The binder covers a patch of a KTSC domain-containing protein from Comamonadaceae, where a tyrosine-rich loop runs between a helix and a strand, flanked by glutamates and an arginine. The binder is a nanobody, numbered sequentially along its chain.

Target: MHYDKSLHRDHVKSEAVRSIGYDEREWVLQVRFNNGKLYNYFRVPPHEFHALRGAESIGAYLNREIKPYYEYEEAETEASGG

Starting nanobody: QVQLQESGGGLVQAGGSLRLSCAASGNISGIYNMGWYRQAPGKERELVAGIFKSGRTHYADSVKGRFTISRDNAKNTVYLQMNSLKPEDTAVYYCAVAVDRGSLKASAIRYWGQGTQVTVSS

The predicted pose of the binder on its target:
Amino acid sequence: MHYDKSLHRDHVKSEAVRSIGYDEREWVLQVRFNNGKLYNYFRVPPHEFHALRGAESIGAYLNREIKPYYEYEEAETEASGG
Amino acid sequence: QVQLQESGGGLVQAGGSLRLSCAASGNISGIYNMGWYRQAPGKERELVAGIFKSGRTHYADSVKGRFTISRDNAKNTVYLQMNSLKPEDTAVYYCAVAVDRGSLKASAIRYWGQGTQVTVSS
């Protein structure tokens, strides 16, 4: 799978995650980590994105509820921040 | 419609090995990710291993290093090699496929196999 868009992402309060964005049309969750890495998670339905966004710990939710069940791929790091 | 047929279960001594197979048939063009779940008596079904279209794999912590998932896309078949089996691996093992926009989450699985019993004696 491949996804080369840079989404608008909202900053979040997390030790691991800097920002998260979501493409509702393509069902792509995009996560910028505090280490600068950018990941795309594929086929993530809107309700899962909303659950992630509302989670007490976004990093823990990502590890427990997203990474085991969804395809994902590291994206190229773009020069612009966010 | 997708049909899933598991095979390879049975009774085995602790420390032994089994290889499970699951063949998918029917309308298989939409199959995306494949996985193995298990359910022990009195427990909920849990994801044991998943294999993604990219070839990436995921394993439950309890089986890492002992189990290996693989797939043959030409045959639409997923395998689970189970080594160093323990009594706590005793369960019915189910094949699962994600199609179209589905994930490997149990609530999102539309097609399950009938299950194959694995029993590990001490």

Every structure and binding effect described here is computed, not measured. Each variant is made from, and compared with, the reference, meaning the best design so far.

H58Y changes a CDR2 histidine that rests on target P68. Per the model, it probably boosts affinity, and it becomes the reference. Tyrosine meets the same proline, and its larger ring may cover it better.

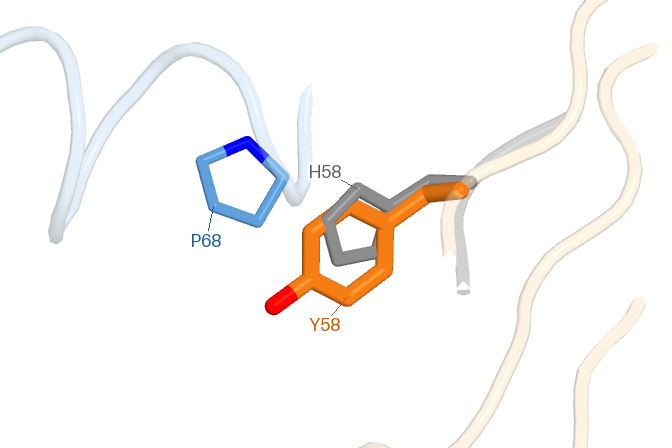
H58Y beside target P68, with the old side chain gray, the new one orange and the target blue. Each close-up shows one of several predicted models, with close polar atoms joined by dashes; the text follows the consensus of the predictions, so the two can differ.

N33D/L104Q alters CDR1's N33, which grazes target E71, and CDR3's L104, which lies against target Y69 and hydrogen-bonds with it backbone to backbone. Predicted recognition is far poorer, and no reliable pose emerges. Either an acid near E71 or a polar group on Y69 could be responsible.

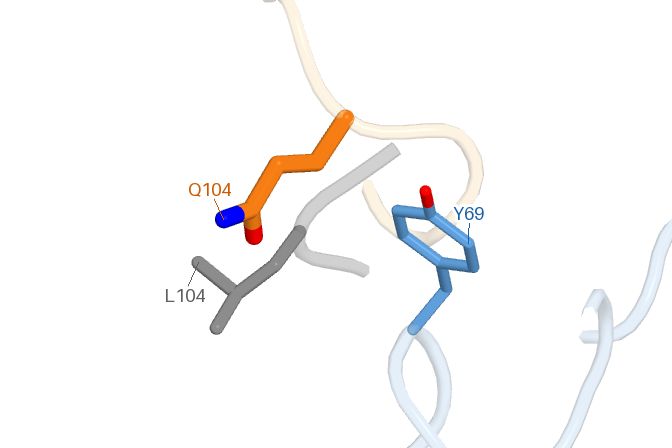
L104Q beside target Y69.

L104F changes that leucine alone. It renders the binder less potent in the prediction. Phenylalanine still touches target Y69, but the backbone bond disappears, as do those from binder K53 and S54 to target E71. New contacts with target R43 and W27 do not compensate, suggesting that the ring seats the loop less well.

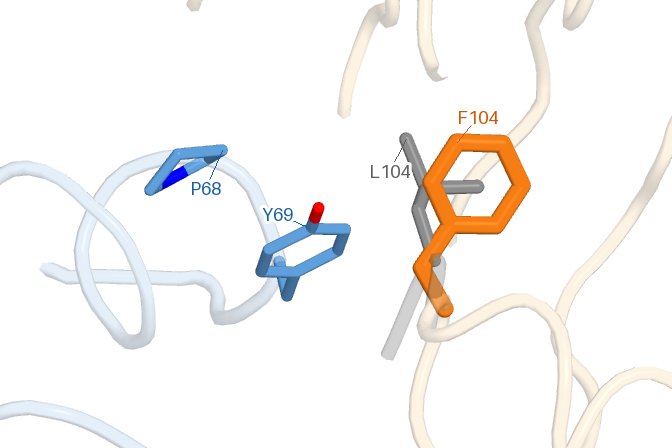
L104F with target P68 and Y69.

N33E/R56L/D100S/K105S replaces N33 and D100, which brush target E71 and R43, along with two basic residues. Binder R56 bonds to the target backbone at K67 and Y70, while K105 forms salt bridges with target E48 and E65. The combination seems to diminish modelled affinity sharply, leaving no credible pose. Losing positive charge against an acidic surface is a plausible cause.

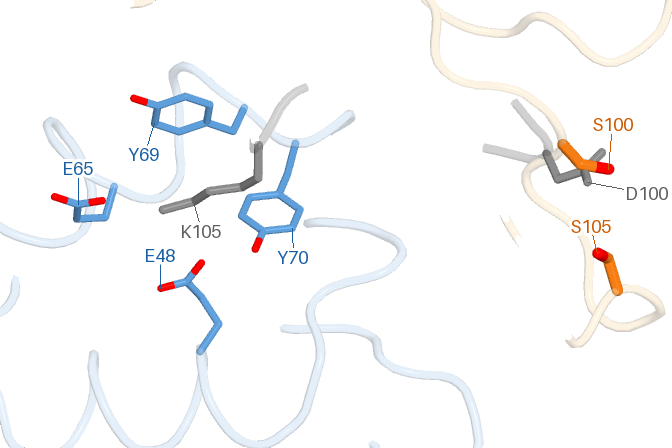
K105S and D100S laid onto the reference pose, with target E48, E65, Y69 and Y70.

S103T/K105R changes the CDR3 serine against target Y70 and the lysine between those glutamates. Predicted binding is up, and both mutations join the reference. The partners stay much the same. Threonine's methyl may fit Y70 better, or arginine's broad guanidinium may span the acids better.

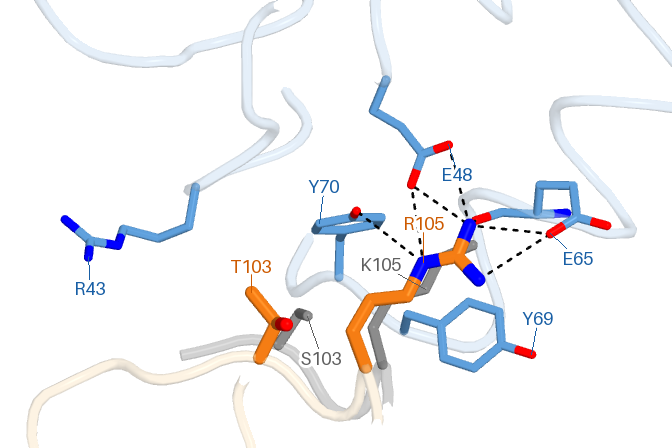
K105R and S103T with target E48, E65, Y69 and Y70.

Y58S/T103I/L104F/R105N alters the residues facing target P68, Y70, Y69 and the glutamate pair, respectively. Per the model, it probably lowers affinity greatly. S58 bonds to the P68 backbone, I103 reaches target R43, and F104 keeps its backbone bond this time. However, N105 makes no salt bridges and CDR2 loses backbone bonds to target E71, which likely outweighs the gains.

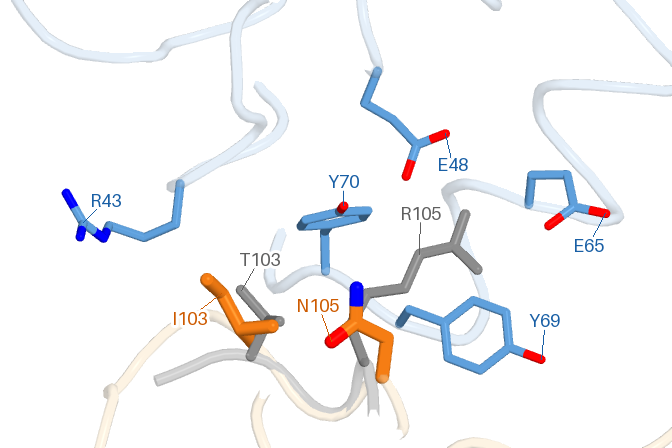
R105N and T103I with target R43, E48, E65, Y69 and Y70.

I28T/G102A/T103S/R105K changes two residues with no lasting target contact and reverts the pair facing target Y70 and the glutamates. Predicted recognition is poorer. T28 and A102 remain out of contact and K105 keeps the salt bridges, so the reversions may simply surrender the earlier gain.

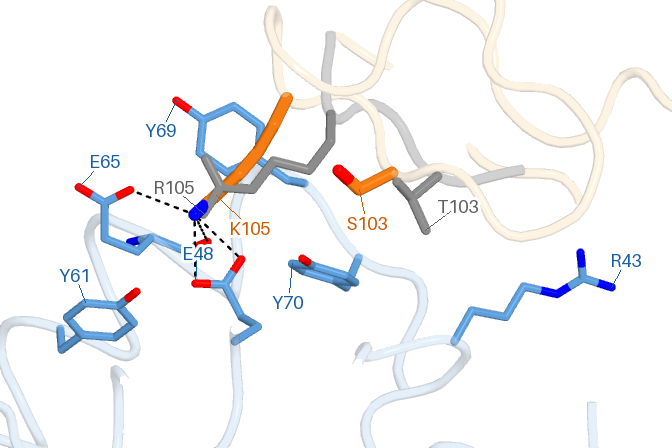
R105K and T103S with target E48, E65, Y69 and Y70.

G30S/Y58H/T103S/R105K changes a noncontacting CDR1 glycine and restores the original residues at target P68, Y70 and the glutamates. It renders the binder less potent in the model. The restored residues keep those partners, though binder R56 loses a hydrogen bond to target Y72. This is essentially the starting design, so the decline fits the earlier results.

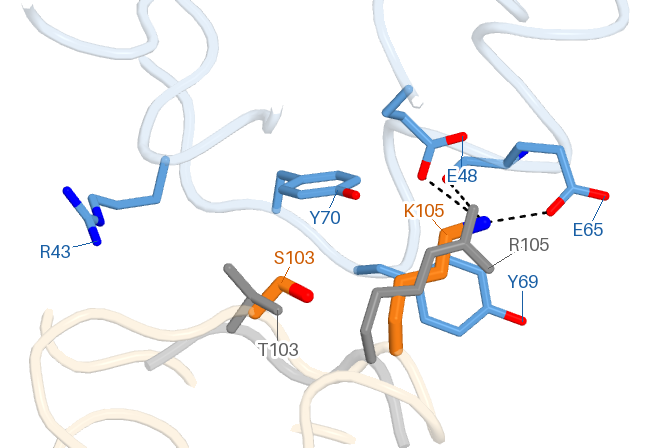
R105K and T103S with target R43, E48, E65, Y69 and Y70.

N33H/F52L/L104W/R105L changes N33 near target E71, CDR2's F52 lying across target Y69 to E71, and the CDR3 residues on Y69 and the glutamates. Modelled affinity seems to fall steeply, with no dependable pose. The mutations remove an aromatic contact and a charge while adding bulk at 104, and their effects cannot be separated.

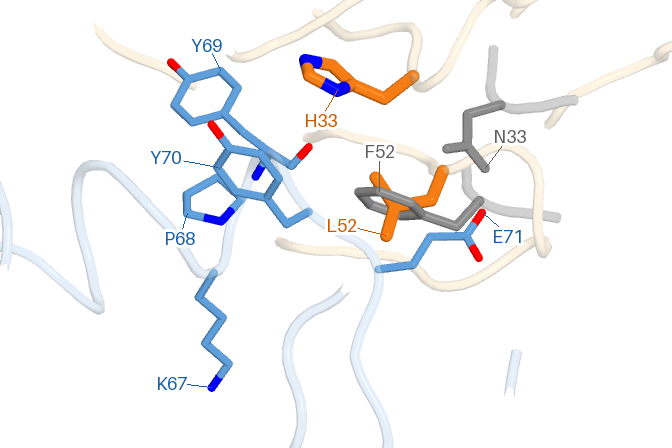
F52L and N33H with target K67 through E71.

T103G removes only the side chain resting on target Y70. Predicted binding is far down. Glycine merely grazes target Y69, binder L104 no longer packs there, and binder L47 and R56 lose contacts too. Threonine probably both fills space and steadies CDR3, which flexible glycine would do poorly.

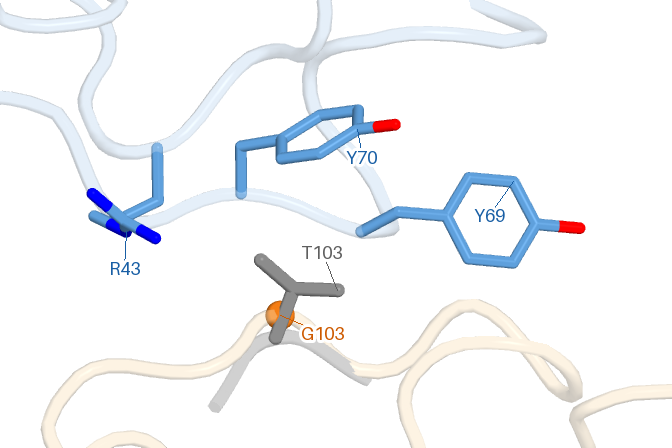
T103G with target R43, Y69 and Y70.

K53R/Y58L changes CDR2's K53, which has a backbone bond to target E71, and the tyrosine on target P68. Per the model, it probably lowers affinity severely, and the pose is uncertain. Since K53R preserves charge and backbone, losing the ring against proline is the likelier explanation.

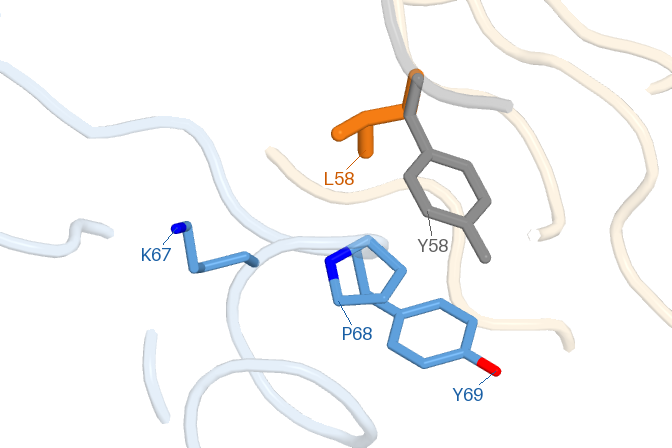
Y58L laid onto the reference pose, with target K67, P68 and Y69.

L104Y/R105F puts aromatics in place of the leucine on target Y69 and the arginine bridging target E48 and E65. Predicted recognition is much poorer, without a trustworthy pose. A ring at 104 was already unfavorable alone, and phenylalanine cannot pair with acids.

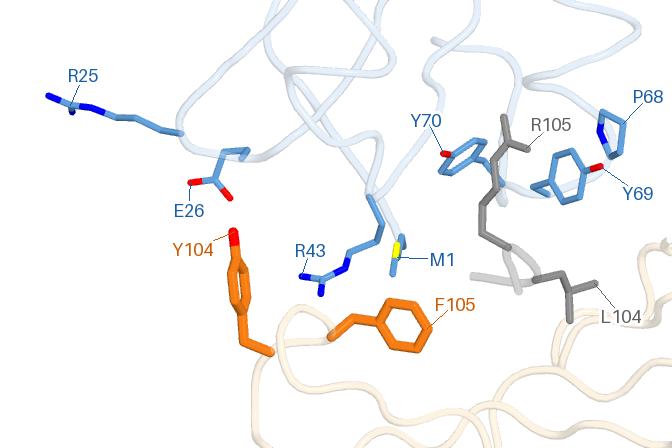
R105F and L104Y laid onto the reference pose, with target R43, P68, Y69 and Y70.

N33E/R56G/R101K/L104V changes N33 near target E71, R56 bonded to target K67, Y70 and Y72, R101 against target M1, and L104 on target Y69. It renders the binder far less potent in the prediction, with no settled pose. Removing R56's hydrogen bonds while placing an acid near E71 may contribute, as may the shorter side chain at 104.

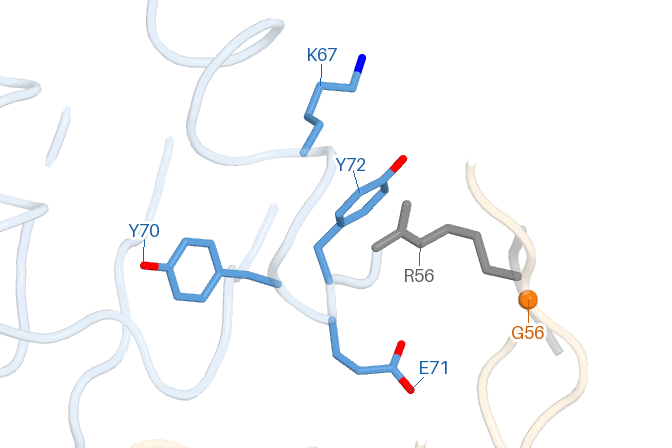
R56G laid onto the reference pose, with target K67, Y70, E71 and Y72.

R56H/Y58I/T103D/R105V replaces that same R56 and the residues facing target P68, Y70 and the glutamates. It seems to diminish computed affinity heavily, and no convincing pose appears. Exchanging two arginines for largely neutral residues and adding an acid probably suits this surface poorly.

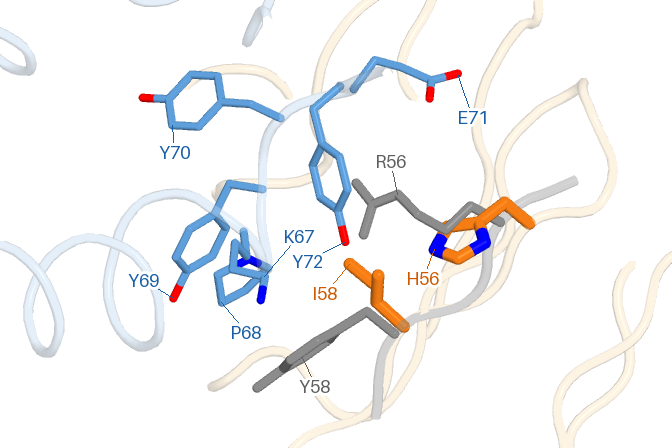
R56H and Y58I laid onto the reference pose, with target K67 through Y72.

N33Y/K53R/R56K/A108G changes N33 and K53 at target E71, the hydrogen-bonding R56, and noncontacting A108. Predicted binding is up, and all four mutations enter the reference. The pose shifts: K56 bonds to the target Y72 backbone and forms a salt bridge with target E73, while Y33, R53 and G108 make no lasting contact. Binder F52 leaves target Y69 and Y70, Y32 meets target R43, and R101 reaches target R25 and W27. The new seating may explain the gain, but no single mutation can be credited.

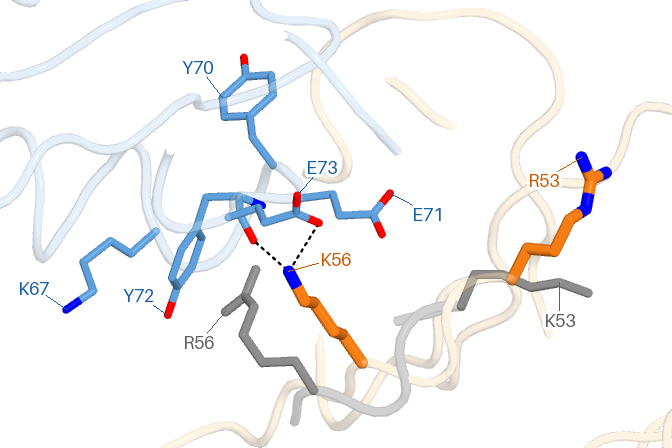
R56K and K53R with target K67 and Y70 through E73.

G102D changes a CDR3 glycine that now hydrogen-bonds backbone to backbone with target R43. Per the model, it probably lowers affinity drastically, leaving no reliable pose. Although aspartate could pair with arginine, this close approach may leave little room for a side chain or require glycine's backbone freedom.

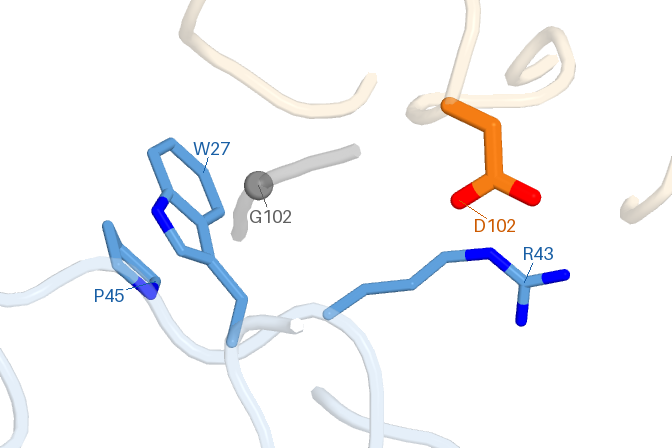
G102D laid onto the reference pose, with target W27, R43 and P45.

F52H/K56H/Y58W/G102A alters the residues contacting target E71, E73, P68 and R43, respectively. Predicted recognition is far poorer, and the pose is unresolved. Histidine at 56 would probably forfeit the salt bridge, and alanine may crowd R43, but the ring changes could also matter.

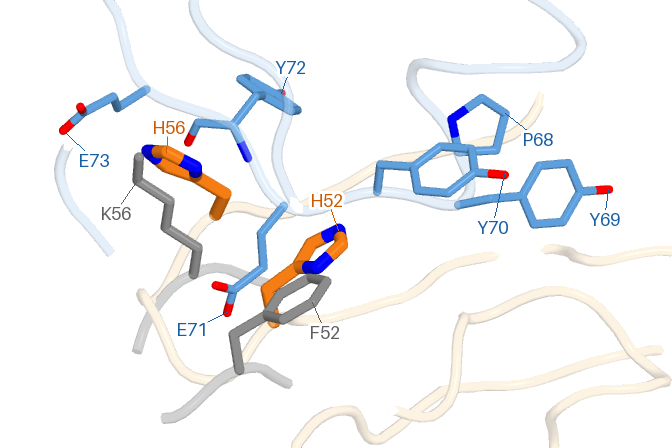
F52H and K56H with target P68 through E73.

The best design carries N33Y/K53R/R56K/H58Y/S103T/K105R/A108G. It is predicted to bind far better than the start, with a confidently modelled interface.

Final nanobody: QVQLQESGGGLVQAGGSLRLSCAASGNISGIYYMGWYRQAPGKERELVAGIFRSGKTYYADSVKGRFTISRDNAKNTVYLQMNSLKPEDTAVYYCAVAVDRGTLRASGIRYWGQGTQVTVSS

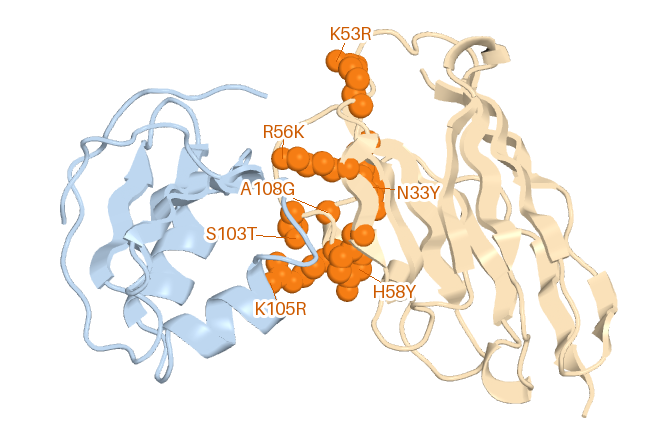
The final complex, target pale blue and binder pale orange, with side chains that differ from the start as orange spheres.

The predictions favor a binder that follows the target's P68 to E71 loop and holds an acidic site on either side with positive charge. In CDR3, that means glycine at 102 beside target R43, threonine at 103 on Y70, leucine at 104 on Y69, and a basic residue, best arginine alongside T103, at 105 for E48 and E65. In CDR2, it means tyrosine at 58 on target P68 and a long basic side chain at 56, with lysine reaching E73 in the final pose. Binder F52 and S54 at target E71, L47 on Y69, and Y32 and R101 around R43 complete the interface.

The clearest things to avoid, each tested alone, are aspartate at 102, glycine at 103 and phenylalanine at 104. Neutral residues at 56 or 105, acids at 33 and nonaromatic residues at 58 also fare badly in every prediction that includes them, though always alongside other mutations.